# Editing a minibinder against glutathione transferase

The target is a glutathione transferase from Pentapetalae, or possibly one domain of it.

Target sequence: MFLYSWLQVLQSIWGGVFLKEGKEQEEGFAASMENLKYLEEEIRGKKFFGGETIGLADIALGWLAHYLDIVEEIVGLKLIDQEKFPSLAAWKQEFANAPIIRENWPDRDKLVTKFVAVREANLGKGTPK

Starting binder sequence: NPPDFLSKKSQRFLLKKLRDAIKDFWRVAKINPSEAPARLLDAILDIMMDADVLERRDAAEAAAQ

Predicted complex (target, then binder):
């Protein structure tokens, strides 16, 4: 069940919002909101998806804590809105502050450059390889 | 319902890559914890690229039926 939802979240945000513009992006944004609502309900009242400690689901969704802020900056849209998704926003902080994650956070500027290049290639011609 | 046109075969392929990436994360975290998060994020990005390609391919095949 969870792994299937992971694919839906990934595709709606990455494929549907980040790699699109215009009407397709609007549709992807709407799908993203539905998927994030599901995750919000699952994390509500918990520190991690795995409960008190980081589990499989947290590792699988870790890209939300790191990549999503970059995606939002590049496309100019807010996906994990504190008012709509307070538990997910809190989870992002808990995950980012976990010792193994916090000590090894990748260089944001290099990731921003990479993401811009990927997006430009996709929008200019359609399908990346 | 699943988004768009990802076939069950493509879903299994991508989820296998995810499962392998998670196993790699825990394995590397024990040996060289400084590399584990970056390797995980790179593996997830690779899955993101694969998913977009597979979705387009699967949609074309479904449309041809």
């Amino acid at each position: 069940m969870f792994l299937y939802s992971w694919l839906q979240v990934l595709q709606s945000i990455w494929g549907g919002v980040f790699l699109k513009e215009g009407k397709e992006q609007e549709e992807g944004f709407a799908a993203s909101m539905e998927n994030l609502k599901y995750l919000e309900e699952e994390i509500r009242g918990k520190k991690f998806f795995g409960g008190e400690t980081i589990g499989l689901a947290d590792i699988a969704l870790g890209w939300l804590a790191h990549y999503l802020d970059i995606v939002e900056e590049i496309v100019g849209l807010k996906l994990i809105d504190q008012e709509k998704f307070p538990s997910l926003a809190a989870w992002k902080q808990e995950f980012a502050n976990a010792p193994i994650i916090r000590e090894n956070w990748p260089d944001r500027d290099k990731l921003v450059t990479k993401f811009v290049a990927v997006r430009e290639a996709n929008l200019g011609k359609g399908t990346p390889k | 319902n699943p988004p768009d046109f990802l076939s069950k075969k493509s879903q299994r392929f991508l989820l296998k890559k995810l499962r392998d990436a998670i196993k790699d994360f825990w394995r590397v975290a024990k040996i060289n914890p400084s590399e584990a998060p970056a390797r995980l994020l790179d593996a997830i990005l690779d899955i993101m690229m694969d998913a977009d390609v597979l979705e387009r391919r699967d949609a074309a095949e479904a449309a041809a039926q």

All structures and binding effects described here are inferred by computation rather than observed.

## Round 1

Q: Is p.Ile22Leu, in the binder's first helix, predicted to strengthen binding?

A: No, predicted binding gets weaker, so the starting design remains the parent, the best design so far. Ile22 rests against target Leu56, Ile59 and Ala60, whereas the leucine variant cannot be placed reliably. Both residues are hydrophobic, so side-chain shape probably matters here.

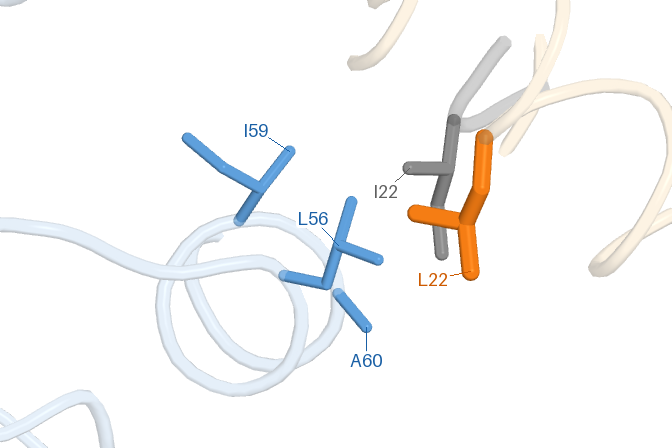
Binder edit p.Ile22Leu, with the old side chain gray, the new one orange, and target Leu56, Ile59 and Ala60 blue. These views use one predicted model apiece and draw its polar contacts as dashes; the text goes by what most predictions agree on, which may be fewer bonds.

## Round 2

Q: Would p.Pro3Leu, in the binder's N-terminal loop, be expected to mature affinity?

A: No, it erodes predicted affinity, and the parent stays. Pro3 has no consistent target contact, yet the variant's binding position becomes uncertain. The contacts do not explain this.

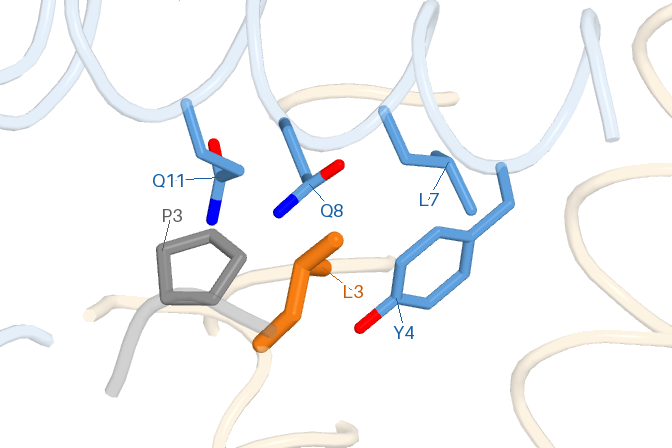
Edit p.Pro3Leu with target Tyr4, Leu7, Gln8 and Gln11.

## Round 3

Q: Can p.Pro33His with p.Met49Val, both in the binder's second helix, be regarded as beneficial?

A: No, the pair is predicted to be detrimental and is dropped. In the parent, the Pro33 backbone hydrogen-bonds to target Asn104, and Met49 lies against target Trp14 and Val118. The variant has no dependable pose. Valine may lack methionine's reach, but either edit could be responsible.

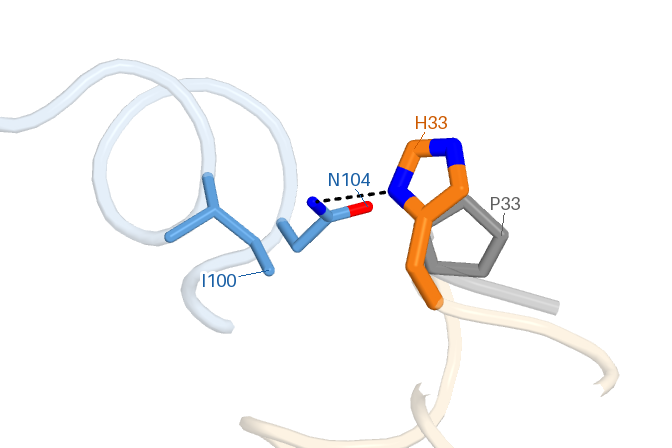
Edit p.Pro33His with target Ile100 and Asn104.

## Round 4

Q: Is p.Trp26Arg, in the first helix, affinity-enhancing, affinity-reducing or neutral?

A: Affinity-enhancing by a large predicted margin, and the variant becomes the parent. Trp26 leans on target Ile59, while Arg26 only grazes target Leu56. The binder shifts, bringing its Pro2 to target Ala31 and its Phe5 to target Gln11, with a backbone hydrogen bond. Some contacts go, including binder Ile22 with target Ala60. Removing the bulky ring may let the binder settle more favorably.

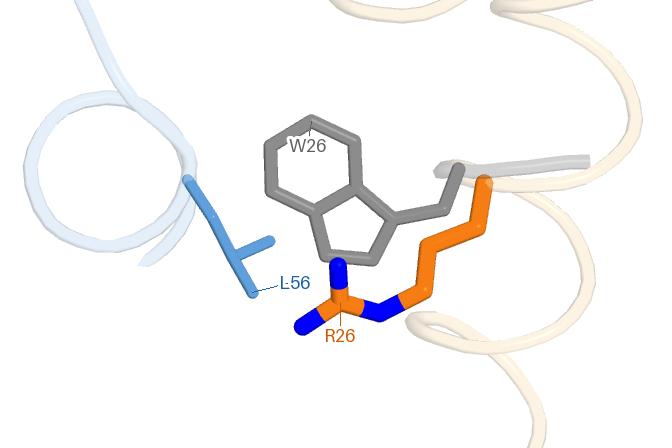
Edit p.Trp26Arg with target Leu56, the old binder overlaid on the new pose.

## Round 5

Q: Would the loop edit p.Asp4Ser make a stronger or a weaker binding candidate?

A: Weaker, the prediction suggests, so the parent stands. Asp4 brushes target Gln8 and Gln11, and Ser4 hydrogen-bonds to the latter. However, binder Phe5 loses target Ser12, and binder Gln11 loses target Gln11, which may outweigh the new bond in this parent.

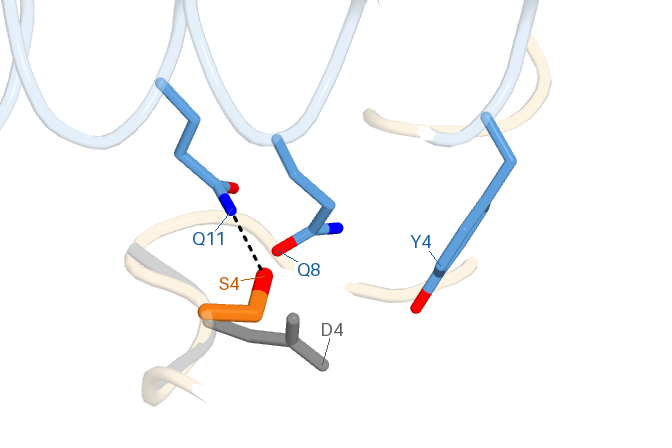
Edit p.Asp4Ser with target Tyr4, Gln8 and Gln11.

## Round 6

Q: Do p.Pro37Val and p.Asp52Ala, in the second helix, together strengthen binding?

A: Yes, predicted binding strengthens, and both carry forward. Val37 keeps proline's contacts with target Ile59 and Ile100 and adds Asn104. Ala52 stays against target Leu19, gives up Val118, and hydrogen-bonds to Asn122 through its backbone in place of the aspartate's bond. Binder Ser34 gains a hydrogen bond to target Glu103. Removing a helical proline, or a charge beside hydrophobic residues, could help, but neither edit is tested alone.

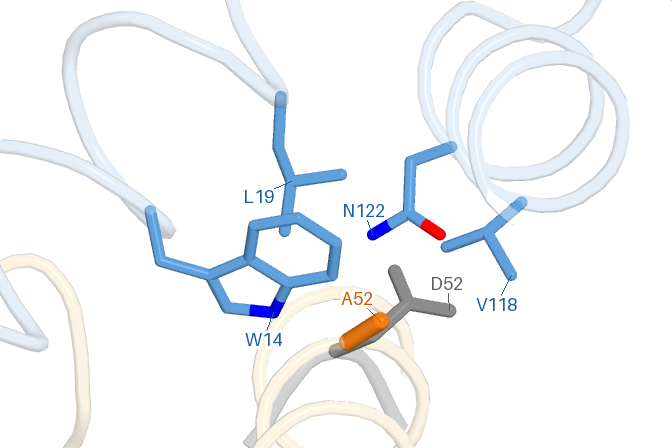
Edit p.Asp52Ala with target Trp14, Leu19, Val118 and Asn122.

## Round 7

Q: Would p.Ala38Arg, in the second helix, count as affinity-maturing?

A: No, computed affinity stays flat, and the parent is kept. Ala38 hardly reaches target Asn104, while the longer arginine lies against it. Extra contact with this polar residue seems to add little.

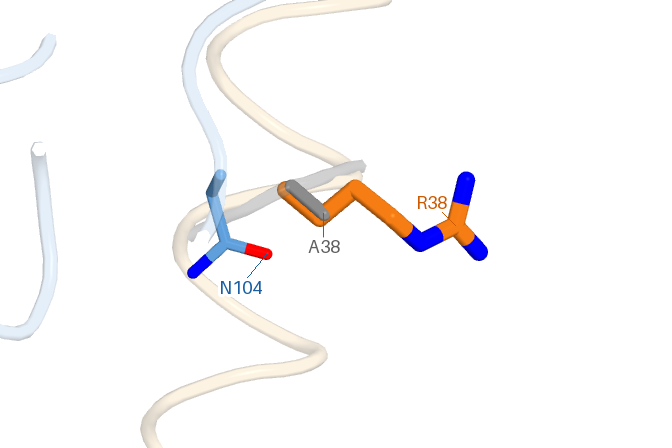
Edit p.Ala38Arg with target Asn104.

## Round 8

Q: Can the loop edit p.Leu6Ser be regarded as beneficial for engaging the target?

A: No, it is inconsequential in the model, and Leu6 stays. Leucine rests on target Gln11 and hydrogen-bonds to it through the backbone. Serine also hydrogen-bonds there, suggesting that the hydrophobic side chain is dispensable.

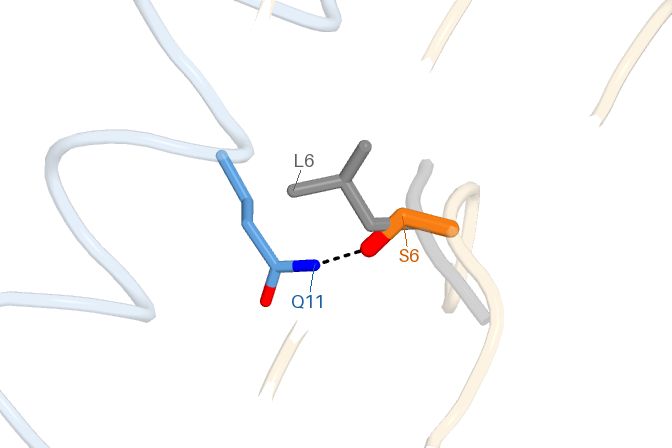
Edit p.Leu6Ser with target Gln11.

## Round 9

Q: Does the loop edit p.Pro3Asn classify as affinity-enhancing, affinity-reducing or neutral?

A: Neutral by prediction, leaving the parent unchanged. Pro3 skims target Glu27, and Asn3 skims target Gln11, Ser12 and Ala31. Proline thus appears inessential, despite leucine's result in an earlier parent.

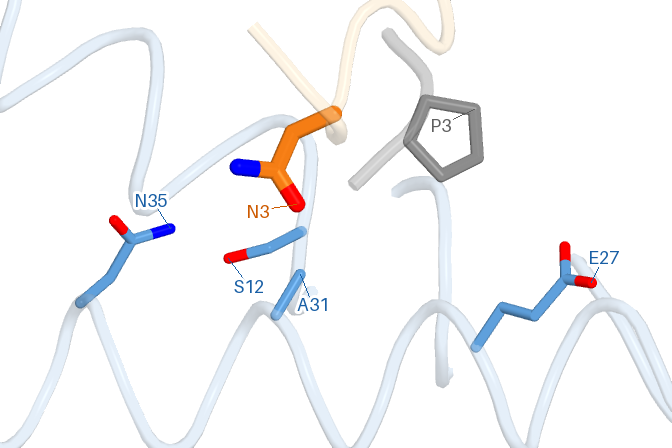
Edit p.Pro3Asn with target Ser12, Glu27, Ala31 and Asn35.

## Round 10

Q: Would p.Arg26Gln, in the first helix, give a stronger or a weaker candidate?

A: Neither; predicted binding seems equivalent, and Arg26 stays. Both residues only graze target Leu56. This supports the inference that round 4's gain comes from losing tryptophan rather than adding positive charge.

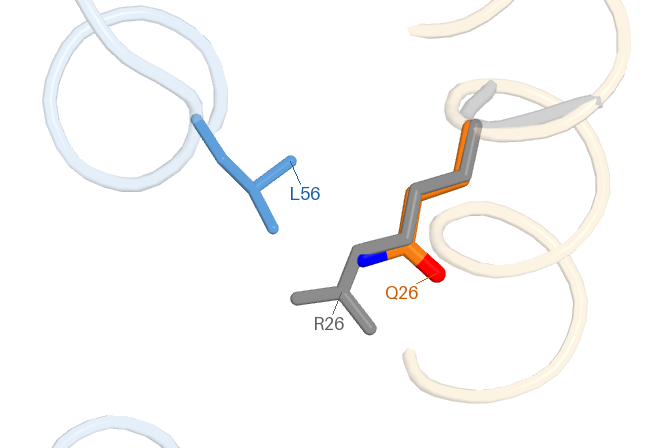
Edit p.Arg26Gln with target Leu56.

## Round 11

Q: Do p.Pro33Leu and p.Leu41Arg, in the second helix, together strengthen binding?

A: No, modelled binding stays about the same, and neither is kept. Leu33 meets target Ile100 more fully than proline does. Arg41 trades leucine's contacts with target Ile59 and His66 for Asn104, Trp105 and Pro106, hydrogen-bonding to the Asn104 backbone. Losses elsewhere, including binder Ser34's bond to target Glu103, may offset these gains.

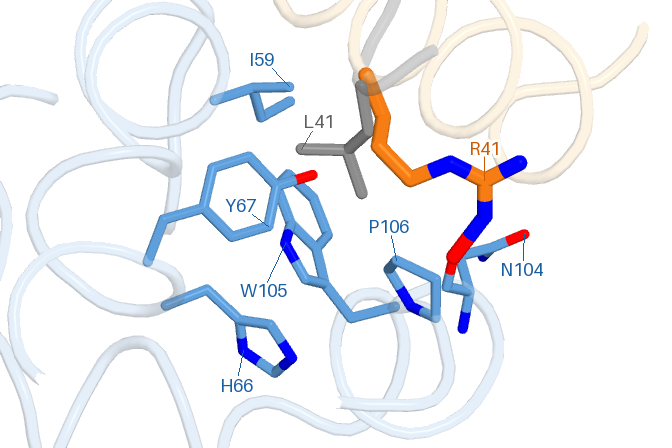
Edit p.Leu41Arg with target Ile59, His66, Tyr67, Asn104, Trp105 and Pro106.

## Round 12

Q: Would the loop edit p.Asp4Ser be affinity-maturing in the current parent?

A: No, predicted affinity stays flat, and Asp4 remains. Like aspartate, serine only brushes target Gln11, while binder Phe5 loses its backbone bond to that residue. The contacts do not clearly explain why the outcome differs from round 5.

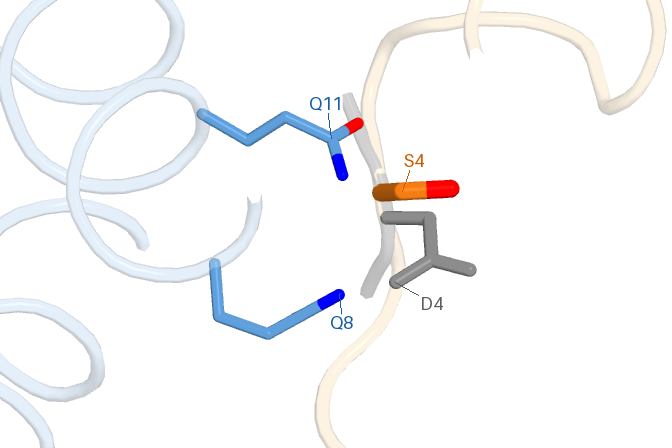
Edit p.Asp4Ser with target Gln8 and Gln11.

## Round 13

Q: Can p.Leu45Val, in the second helix, be considered beneficial?

A: No, it is computed to be inconsequential and is set aside. Valine keeps leucine's contacts with target Tyr67 and Leu111 but loses Phe115. Binder Met48 picks up that ring, perhaps compensating.

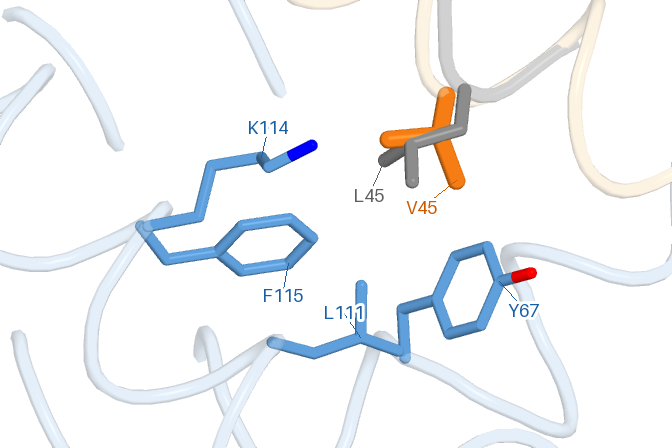
Edit p.Leu45Val with target Tyr67, Leu111, Lys114 and Phe115.

## Round 14

Q: Is p.Glu55Val, in the second helix, affinity-enhancing, affinity-reducing or neutral?

A: Affinity-enhancing by prediction, and the variant becomes the parent. Glu55 forms a salt bridge with target Lys20 and a hydrogen bond with Asn122, whereas valine only skims these and target Gly15 and Leu19. In the binder's loop, Pro3 gains target Glu27, Asp4 hydrogen-bonds to target Gln11, and Phe5 reaches target Lys20, though some other contacts go. The smaller residue may free that lysine to meet the loop.

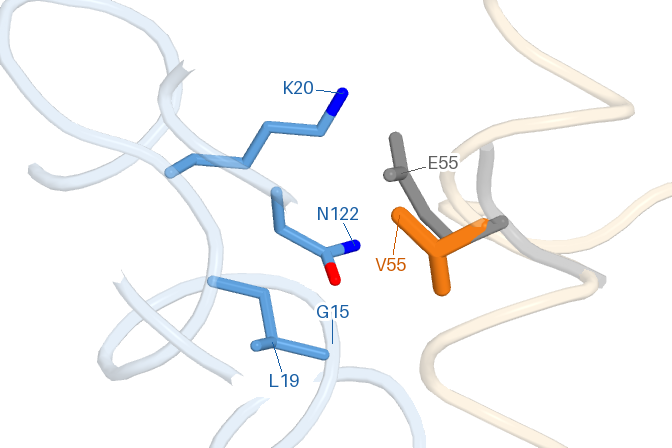
Edit p.Glu55Val with target Gly15, Leu19, Lys20 and Asn122.

## Round 15

Q: Would p.Phe25Tyr, in the first helix, make a stronger or a weaker candidate?

A: Neither; it seems equivalent in the model, so Phe25 stays. Both rings sit against target Leu56 and Ile59, and the hydroxyl brings no apparent benefit.

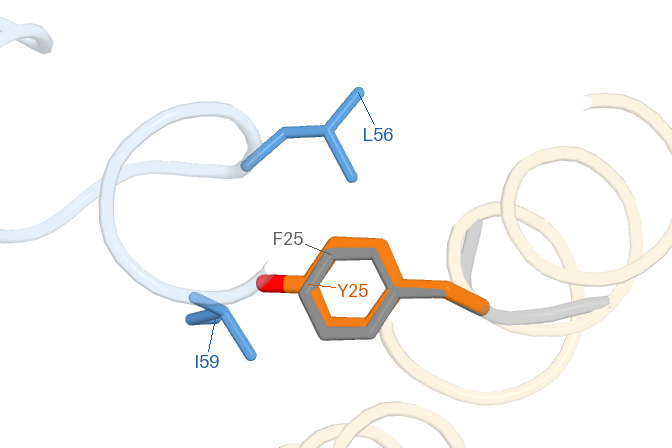
Edit p.Phe25Tyr with target Leu56 and Ile59.

## Round 16

Q: Does p.Ile47Gln, in the second helix, strengthen binding?

A: No, predicted binding stays about the same, and the parent stands. Both side chains rest on target Trp6. Glutamine's methylene groups may supply enough nonpolar surface for the ring.

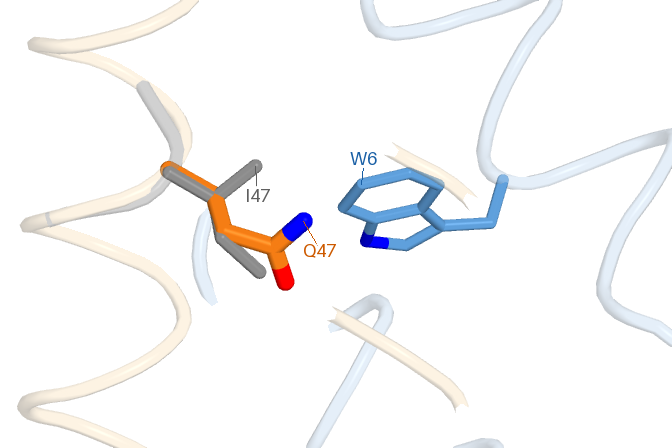
Edit p.Ile47Gln with target Trp6.

## Round 17

Q: Would p.Leu40Val, in the second helix, be considered affinity-maturing?

A: No, expected affinity stays flat, and Leu40 remains. Valine preserves the contact with target Ile59. Binder Leu41 loses that residue and binder Ile44 loses target Trp6, but binder Arg26 gains target Leu56, so the patch seems able to adjust.

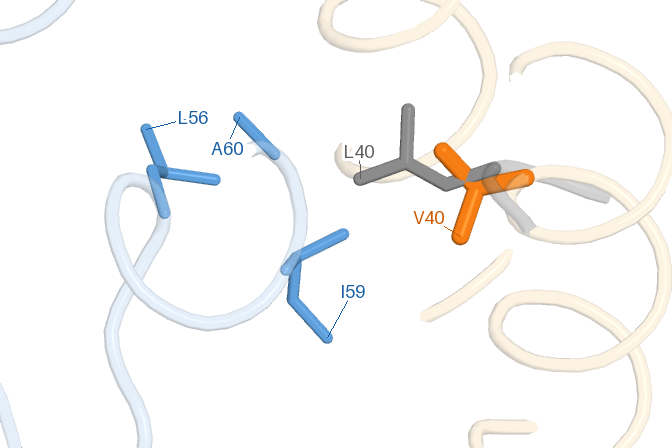
Edit p.Leu40Val with target Leu56, Ile59 and Ala60.

## Round 18

Q: Can p.Met48Ile with p.Val55Tyr, both in the second helix, be regarded as beneficial?

A: No, the pair is predicted to be detrimental and is dropped. Ile48 retains methionine's contacts with target Trp14, Trp63 and Tyr67 and adds Leu10. Tyr55 presses against and hydrogen-bonds to target Lys20, which valine only skims. Meanwhile, the binder's loop loses contacts with target Glu24 and Glu27 and a hydrogen bond to target Gln11. Tyrosine, like glutamate, may hinder the loop by engaging the lysine, but Ile48 could also be responsible.

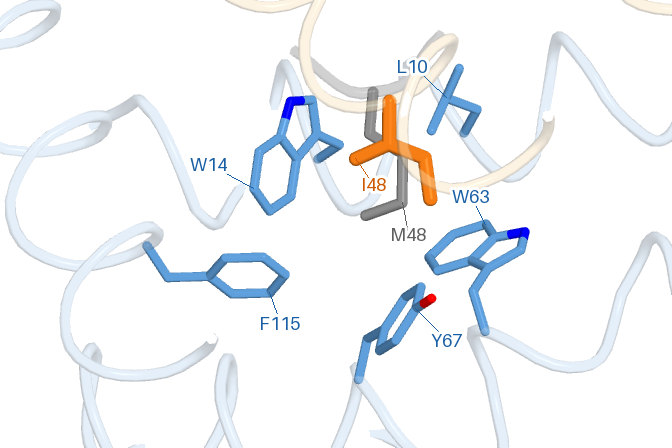
Edit p.Met48Ile with target Leu10, Trp14, Trp63, Tyr67 and Phe115.

## Round 19

Q: Would p.Leu41Arg alone, in the second helix, give a stronger or a weaker candidate?

A: Neither; modelled binding seems equivalent, and the parent stays. Arginine again leaves target Ile59 and His66 for Trp105, Pro106 and a hydrogen bond to the Asn104 backbone. Binder Ser34, Leu45 and Met49 lose contacts, so the exchange appears even.

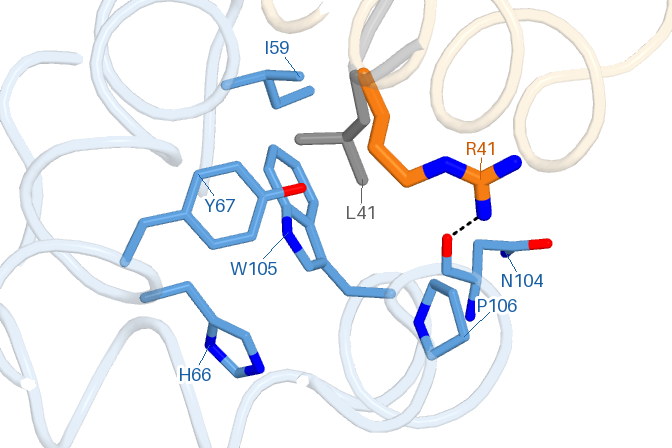
Edit p.Leu41Arg with target Ile59, His66, Tyr67, Asn104, Trp105 and Pro106.

## What the target wants from a binder

The best design carries p.Trp26Arg, p.Pro37Val, p.Asp52Ala and p.Glu55Val. It is predicted to bind far better than the start, with a confidently modelled interface.

Final binder sequence: NPPDFLSKKSQRFLLKKLRDAIKDFRRVAKINPSEAVARLLDAILDIMMDAAVLVRRDAAEAAAQ

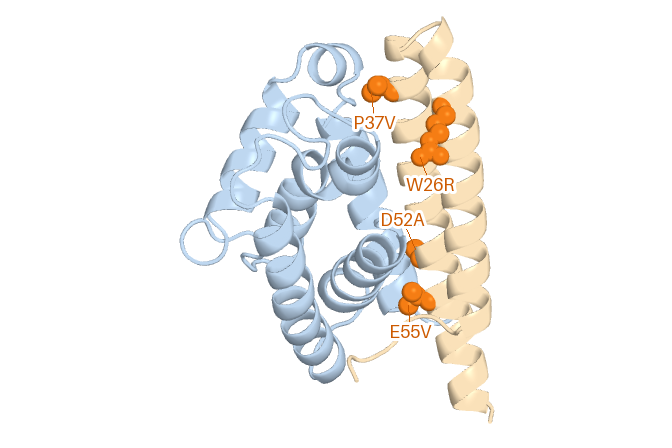
The final complex, with the target pale blue, the binder pale orange and side chains that differ from the start as orange spheres.

The predictions favor a largely hydrophobic face across both binder helices. In the first, Leu15 and Leu18 cover target Leu3, Trp6 and Leu7, while Ile22 and an aromatic residue at 25 cover target Leu56 and Ile59. In the second, Leu40, Leu41 and Ile44 meet the target stretch from Ile59 to His66. Binder Leu45, Met48 and Met49 supply nonpolar surface for the target's Trp14, Trp63, Tyr67 and Phe115 rings. The binder's loop adds hydrogen bonds to target Gln11 and sets its Phe5 against target Gly15, Gly16 and Lys20.

Around this face, the predictions favor arginine or glutamine at binder position 26, Val37 together with Ala52, and a small nonpolar valine at 55. Binder positions 6, 25, 38, 40, 41, 45 and 47 tolerate the substitutions tried, without gain.

They disfavor tryptophan at binder position 26, glutamate at 55, and the Ile48 and Tyr55 pair. In the starting design, they also disfavor leucine at 3 or 22 and His33 with Val49. Serine at 4 is neutral at best. An added hydrogen bond or salt bridge does not ensure better predicted binding, especially when the binder's loop loses contacts in exchange.